The target is a VOC domain-containing protein from Bacillales, possibly a single domain of it: MISKIGQIMVYVNDQDQAVKFWTEMVGFQVIAEENNGEMRWIEIAPTKEAETSIILHDKELVAKMSPGLHLGTPSLMFFTENFEALHSHLTSHNITVGEVVTMPSGRVFNFADYEENYFAVMEK

The starting design is a 68-residue minibinder: QKKKKISKEEMMEEFFETALQYLQKVVEKRGGDPDDEDDILEVLKDPMVQNMLENMLFIAIMQYLASQ

Structure prediction before any mutation:
Amino acid sequence: MISKIGQIMVYVNDQDQAVKFWTEMVGFQVIAEENNGEMRWIEIAPTKEAETSIILHDKELVAKMSPGLHLGTPSLMFFTENFEALHSHLTSHNITVGEVVTMPSGRVFNFADYEENYFAVMEK
Amino acid sequence: QKKKKISKEEMMEEFFETALQYLQKVVEKRGGDPDDEDDILEVLKDPMVQNMLENMLFIAIMQYLASQ
């Protein structure tokens, strides 16, 4: 039986810029980084104790190694206990941030990374 | 507090009202007329706006299912 979702693959054009985005703008941590000289992959997560992490892969290299693989960004909804602080931080650093919408279950906005992939954040 | 069961019709009405308010804010922020149907249709072409509407719809559906 599957016990958990362990990792989600996110394919990016520039791994260094993606790491800067997720750590400096969103507040994730680098959990692990491996490089065997041919392939580099970077594990990021909100905390070291997170049950699920994101793996940043080089899109061009993965496309060459696995020509039939779909490399699109999955639709991800993040939760935060620091909604105002995150929104203000992203906005003050000129990150593309959508309008805040108030729903009965909480507030939500979306944002773009440096490669125009979109992610949503909901207040917890 | 006791949660009232809502109909699918009520959920969709609330979603469309919230979605329209969101679209009107986007139009207004971009210097358009929030009451102009053509300006609203133009912002609907933006992939970021489409992504947000999809997330809002998902949230509304989950709230509806939780209320059943």

The site is a largely nonpolar surface of target strands, including M77, V101, M103, V108, N110 and Y118, bordered by loops that carry E99 and P104. The binder lays helix 3 across it, with P47, M48, N51, M52, N55, M56, I59 and Q63 facing the target. From helix 1, Y22, K25 and K29 gather around the target's E99. All structures here are computed, and every outcome rests on a prediction about the interface, not on a measured affinity. Each step alters the best design so far, called the template.

The first step makes P47A and I59V in helix 3. P47 rests on the target's Y118, and I59 sits among its M77, M103, V108 and M122. Computed binding goes down, and the starting design remains the template. A47 still meets Y118, but V59 loses M77 and V108. The shorter valine probably underfills this hydrophobic patch, though losing the rigid proline may also matter.

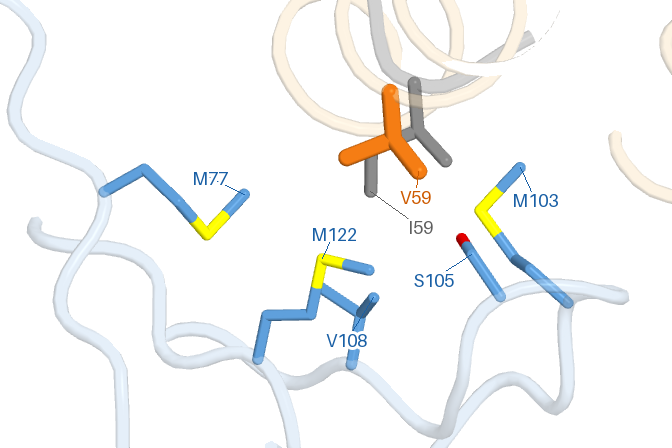
I59V beside target M77, M103, V108 and M122, with the old side chain gray, the new one orange and the target's residues blue. Dashes in these pictures mark polar contacts in a single prediction; some don't hold up in repeat predictions, and the text doesn't count them.

Q63E changes a residue late in helix 3 that lies against the target's P104. The result is a better predicted binder and becomes the template. E63 keeps P104 and hydrogen-bonds to both the backbone and the side chain of the target's S105, while binder M56 slips away from target M103. Both oxygens of a carboxylate accept hydrogen bonds, which likely suits a loop offering a backbone NH and a hydroxyl.

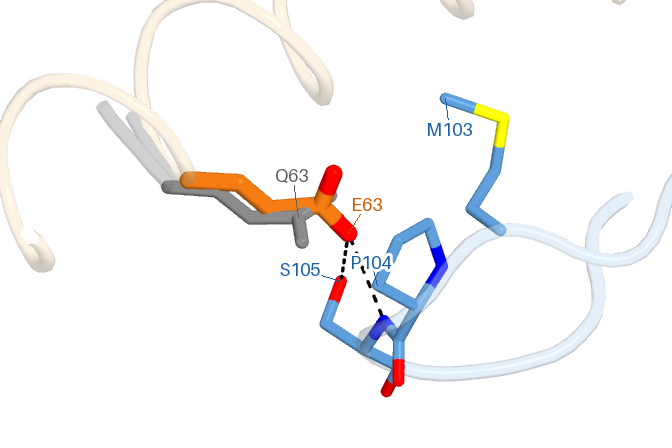
Q63E with target M103, P104 and S105.

V26L and A60M enlarge two peripheral residues: V26 in helix 1 grazes the target's E99, and A60 in helix 3 grazes its M103. The modelled interaction gets weaker, so neither is kept. Both new side chains settle against those same partners, binder K25 gains a salt bridge to E99, and binder M56 regains M103. These added contacts do not explain the decline.

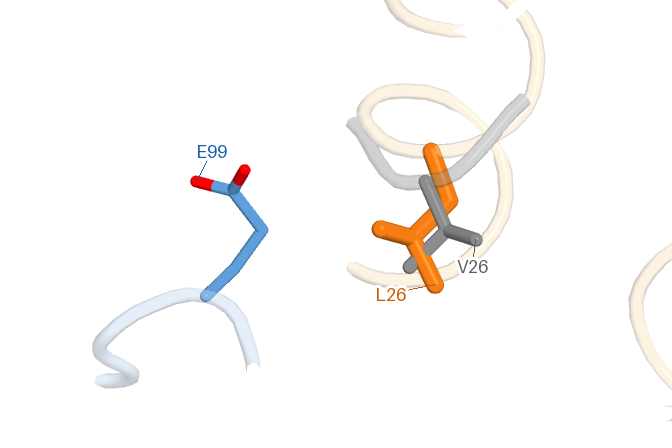
V26L with target E99.

Next come M48L and M56I in helix 3. M48 touches the target's T96, V97, N110, F111 and Y118, with a backbone hydrogen bond to N110, while M56 touches its V101. This design is more likely to bind, by the model, and both changes enter the template. L48 trades F111 for G98 and keeps the hydrogen bond, and I56 spans V101 and M103. Elsewhere, binder E14 reaches target P104, and binder N55 draws back from target M77 and A120. Branched side chains, less flexible than methionine, may fit at a lower entropic cost, but the step does not separate the two changes.

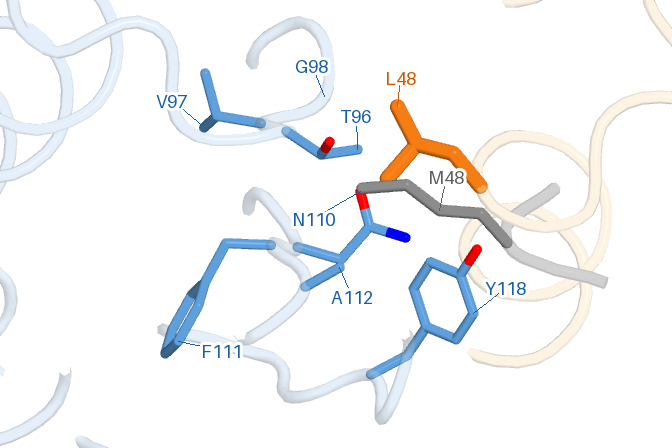
M48L with target T96, V97, G98, N110, F111 and Y118.

The following step pairs L44M with N51H. L44, in helix 2, has no lasting contact with the target; N51, in helix 3, hydrogen-bonds to the target's N110 and leans on its Y118. Computed binding holds about level, and the template stands. M44 also stays clear of the target, while H51 preserves both interactions and adds F119 and A120. Histidine seems able to take over the polar role of asparagine.

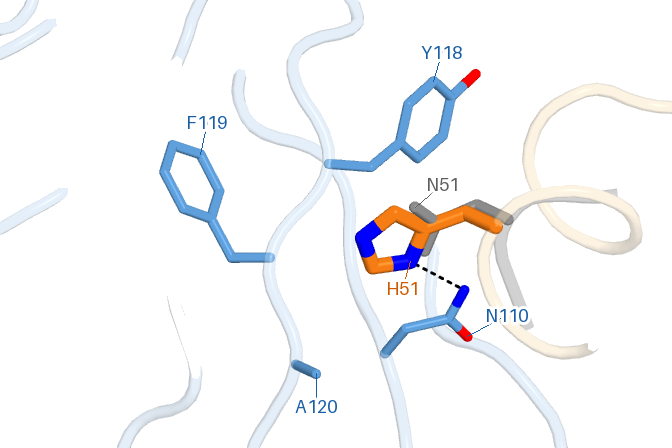
N51H with target N110, Y118, F119 and A120.

T18I and Q21K both fall in helix 1, where T18 touches the target's M103 and Q21 has no regular partner on the target. The modelled interaction is essentially unchanged, and neither is adopted. I18 meets M103 as threonine does, and K21 finds no partner either, so the interface probably registers little difference.

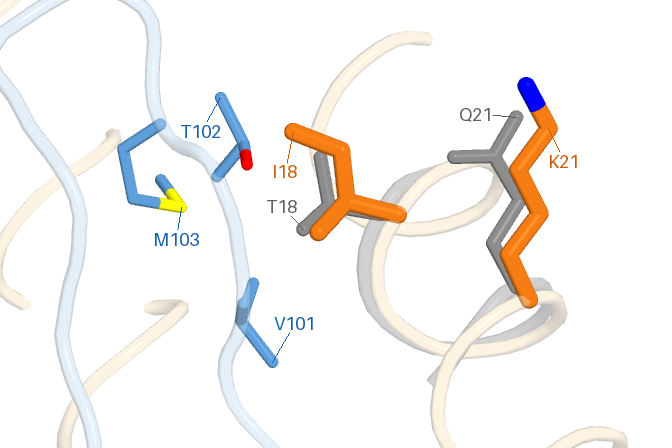
T18I and Q21K with target V101, T102 and M103.

K29M removes a charge that lies against the target's E99. With it comes L48M, restoring methionine where leucine touches the target's T96, V97, G98, N110 and Y118. The pair gives a poorer predicted binder and is dropped. M29 only brushes E99, and M48 returns to F111 at the expense of G98. A salt bridge from binder K25 to E99 and a contact from binder N55 to target M77 do not compensate. Either the lost charge or the more flexible residue at 48 could be responsible.

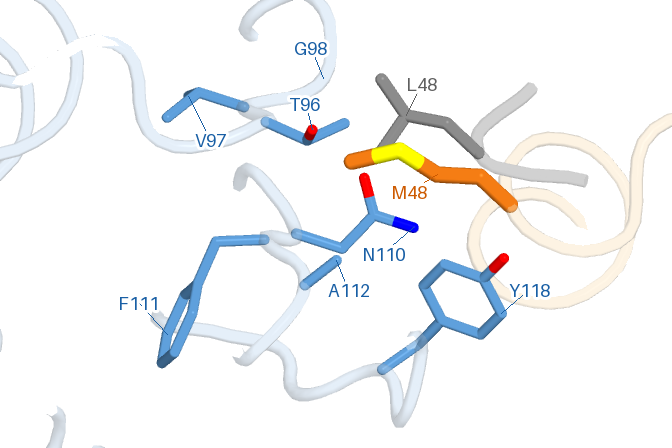
L48M with target T96, V97, G98, N110, F111 and Y118.

E14R and E63Q replace the binder's two glutamates at the target's P104: E14 touches it from helix 1, and E63 also hydrogen-bonds to neighboring S105. Computed binding goes down sharply, and the template is retained. R14 loses steady contact, and Q63 keeps P104 but lets go of S105. Since Q63E helps the prediction on its own, its reversal likely explains part of the fall, and R14 may add to it.

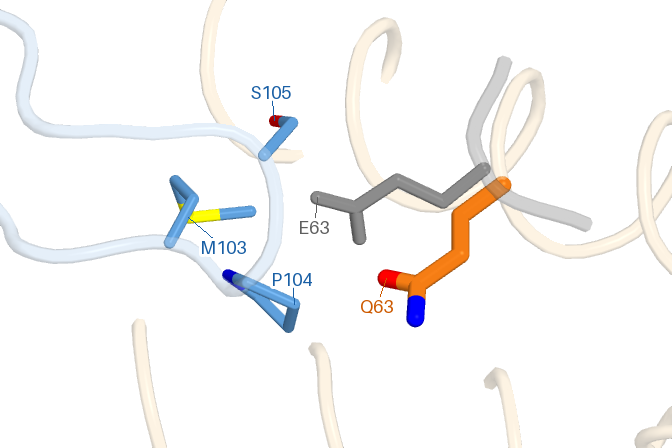
E63Q with target M103, P104 and S105.

Another step makes E14Q, at the contact with the target's P104, and N51Q, at the residue that engages its N110 and Y118. The design is less likely to bind, by the model, and is set aside. Q14 leaves P104, and Q51 keeps Y118 but loses the bond to N110. An extra methylene may carry the amide out of position, although the loss at 14 could contribute too.

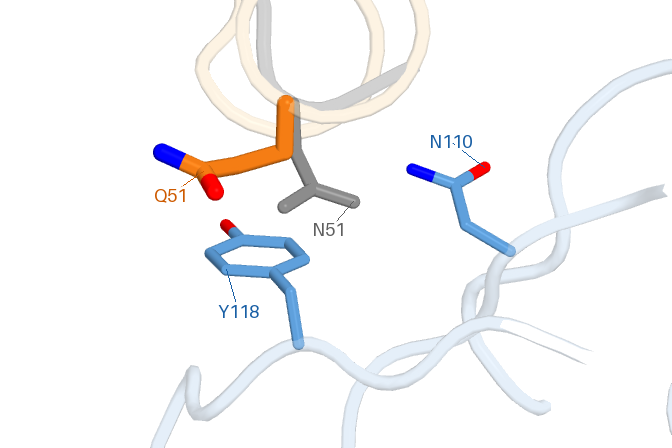
N51Q with target N110 and Y118.

E14A and K29Y remove two charges from helix 1, which lie against the target's P104 and E99 respectively. The modelled interaction gets weaker, leaving the template as it is. A14 no longer reaches P104, Y29 only skims E99, and binder I59 loses target M77. Alanine is probably too short, and tyrosine offers no positive charge to the acidic loop.

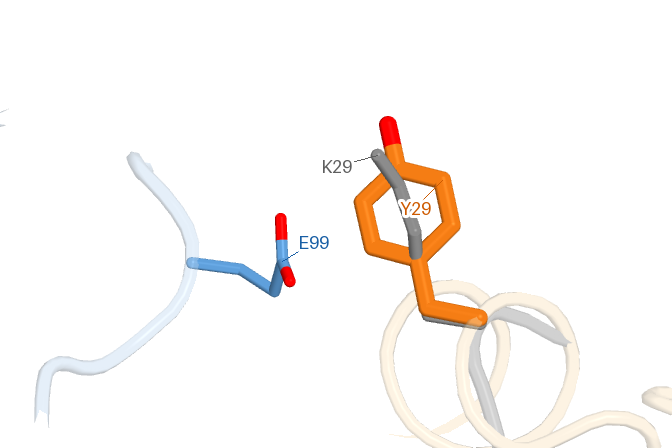
K29Y with target E99.

N55V alters a helix 3 residue that only lightly meets the target's N110 and A120. Computed binding hardly moves, and the change is not carried forward. V55 rests against A120, while binder L48 loses its packing against N110. A small nonpolar side chain appears to be tolerated here without a net gain.

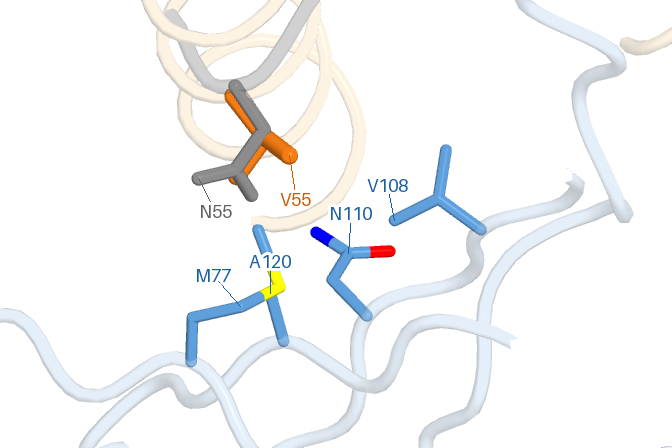
N55V with target M77, V108, N110 and A120.

K29R keeps the positive charge beside the target's E99, while E63L puts a hydrocarbon in place of the carboxylate at its P104 and S105. This is a poorer predicted binder, and both changes are discarded. R29 forms a salt bridge with E99, but L63 holds only P104. Binder E14 and I59 also lose target P104 and M77 respectively. Leucine's side chain cannot hydrogen-bond to S105, a loss that plausibly outweighs the new salt bridge.

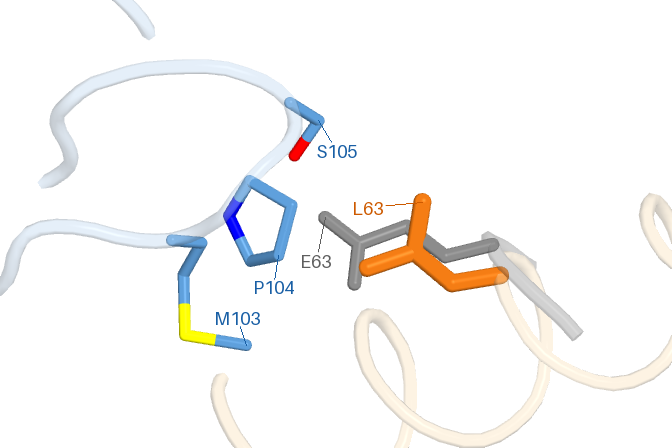
E63L with target M103, P104 and S105.

T18I now appears alone, at the helix 1 contact with the target's M103. The design is about as likely to bind as the template, by the model, so threonine stays. I18 again touches M103, suggesting that either β-branched side chain serves.

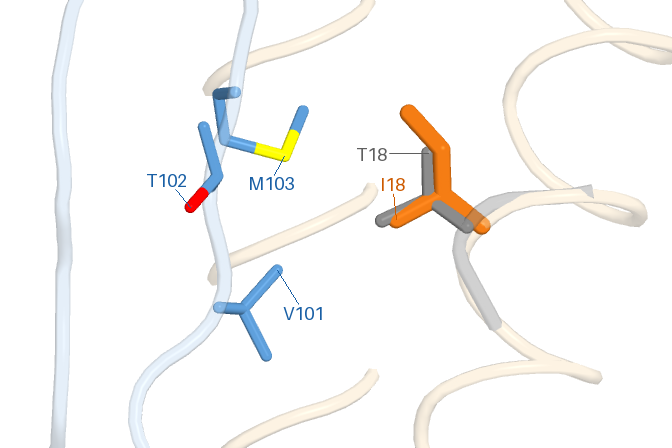
T18I with target V101, T102 and M103.

E14K reverses the charge next to the target's P104, and K29Y again replaces the lysine at its E99. Computed binding goes down, and the template carries on. K14 still touches P104, whereas Y29 scarcely reaches E99. Both designs with Y29 decline, which casts suspicion on it, but both also lack E14, whose charge may matter beyond simple contact.

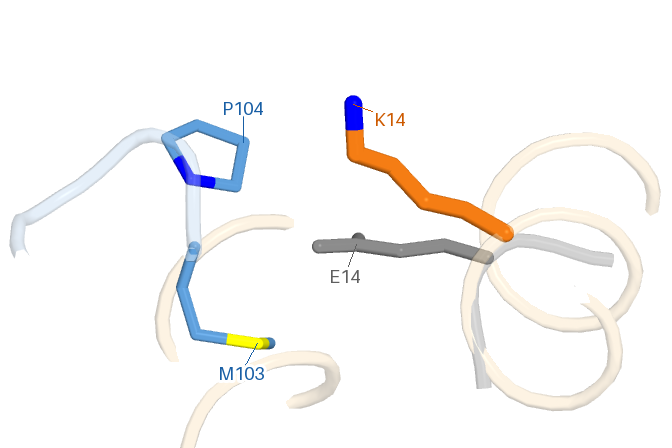
E14K with target M103 and P104.

N51Y and I59R bring larger side chains into helix 3. N51 engages the target's N110 and Y118, and I59 fills the space among its M77, M103, V108 and M122. The modelled interaction gets much weaker, and neither change survives. The binder can no longer be placed reliably, so there are no new contacts to interpret. Burying a charge in a hydrophobic patch is a likely cause, and tyrosine may also crowd the space beside N110.

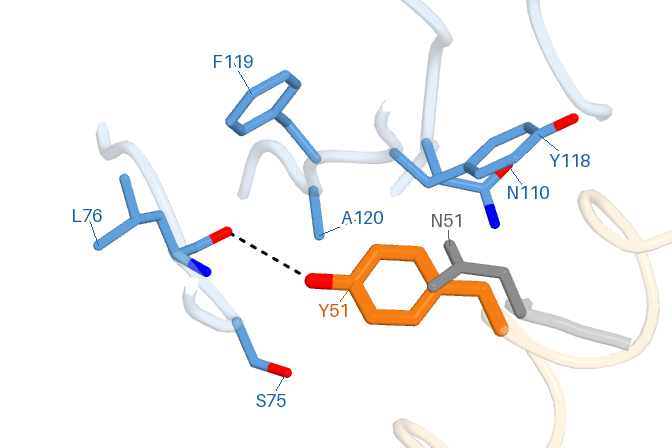
N51Y with target N110, Y118, F119 and A120.

L48F and N55W introduce aromatic rings into helix 3. L48 touches the target's T96, V97, G98, N110 and Y118, while N55 makes only glancing contact with its N110 and A120. The result is a better predicted binder and becomes the template. F48 retains leucine's partners and the backbone bond to N110 while adding F111, and W55 stretches across S75, L76, M77 and A120. Broad rings probably cover surface that the smaller residues leave open, though neither change is tested alone.

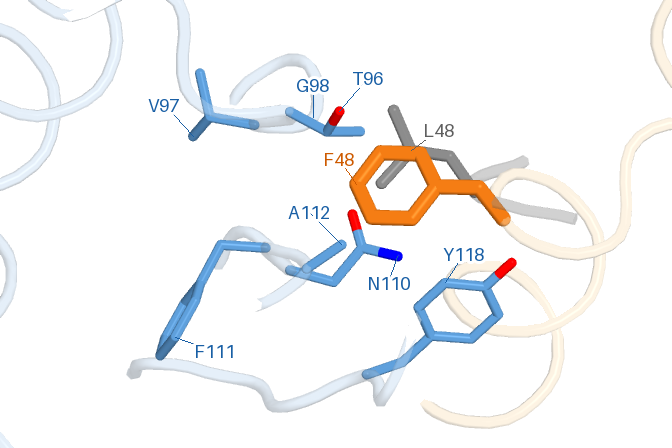
L48F with target T96, V97, G98, N110, F111 and Y118.

This design is the best of the run. It differs from the start by M48F, N55W, M56I and Q63E, has a confidently modelled interface, and is a far better predicted binder.

Its sequence is: QKKKKISKEEMMEEFFETALQYLQKVVEKRGGDPDDEDDILEVLKDPFVQNMLEWILFIAIMEYLASQ

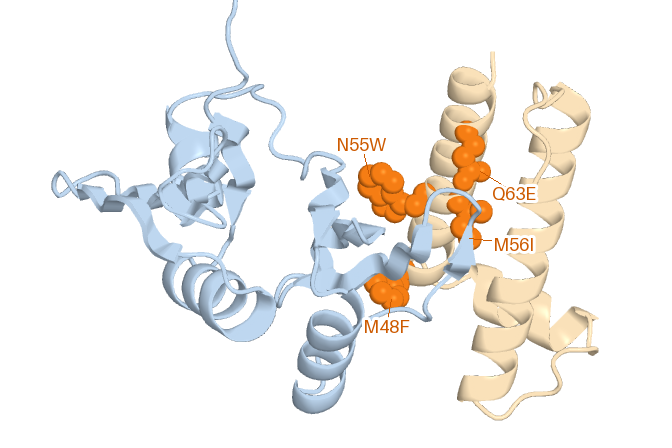
The final complex, with the target pale blue, the binder pale orange and the side chains that differ from the start as orange spheres.

The predictions favor a binder whose helix 3 presents a well-filled hydrophobic face. Large aromatics at 48 and 55 together cover the target from V97 and Y118 to M77, while binder M52, I56 and I59 lie over target V101, M103, V108 and M122. Two polar anchors complete that face: asparagine or histidine at 51 for the target's N110, and, best supported of all, glutamate at 63 for its S105. On helix 1, the favored design keeps E14 near target P104, and Y22, K25 and K29 around target E99.

The predictions argue against giving up the carboxylate at 63. More tentatively, because these changes come only in pairs, they argue against a smaller or charged residue at 59, glutamine or tyrosine at 51, a neutral residue at 29, replacement of E14, and added bulk at 26 and 60.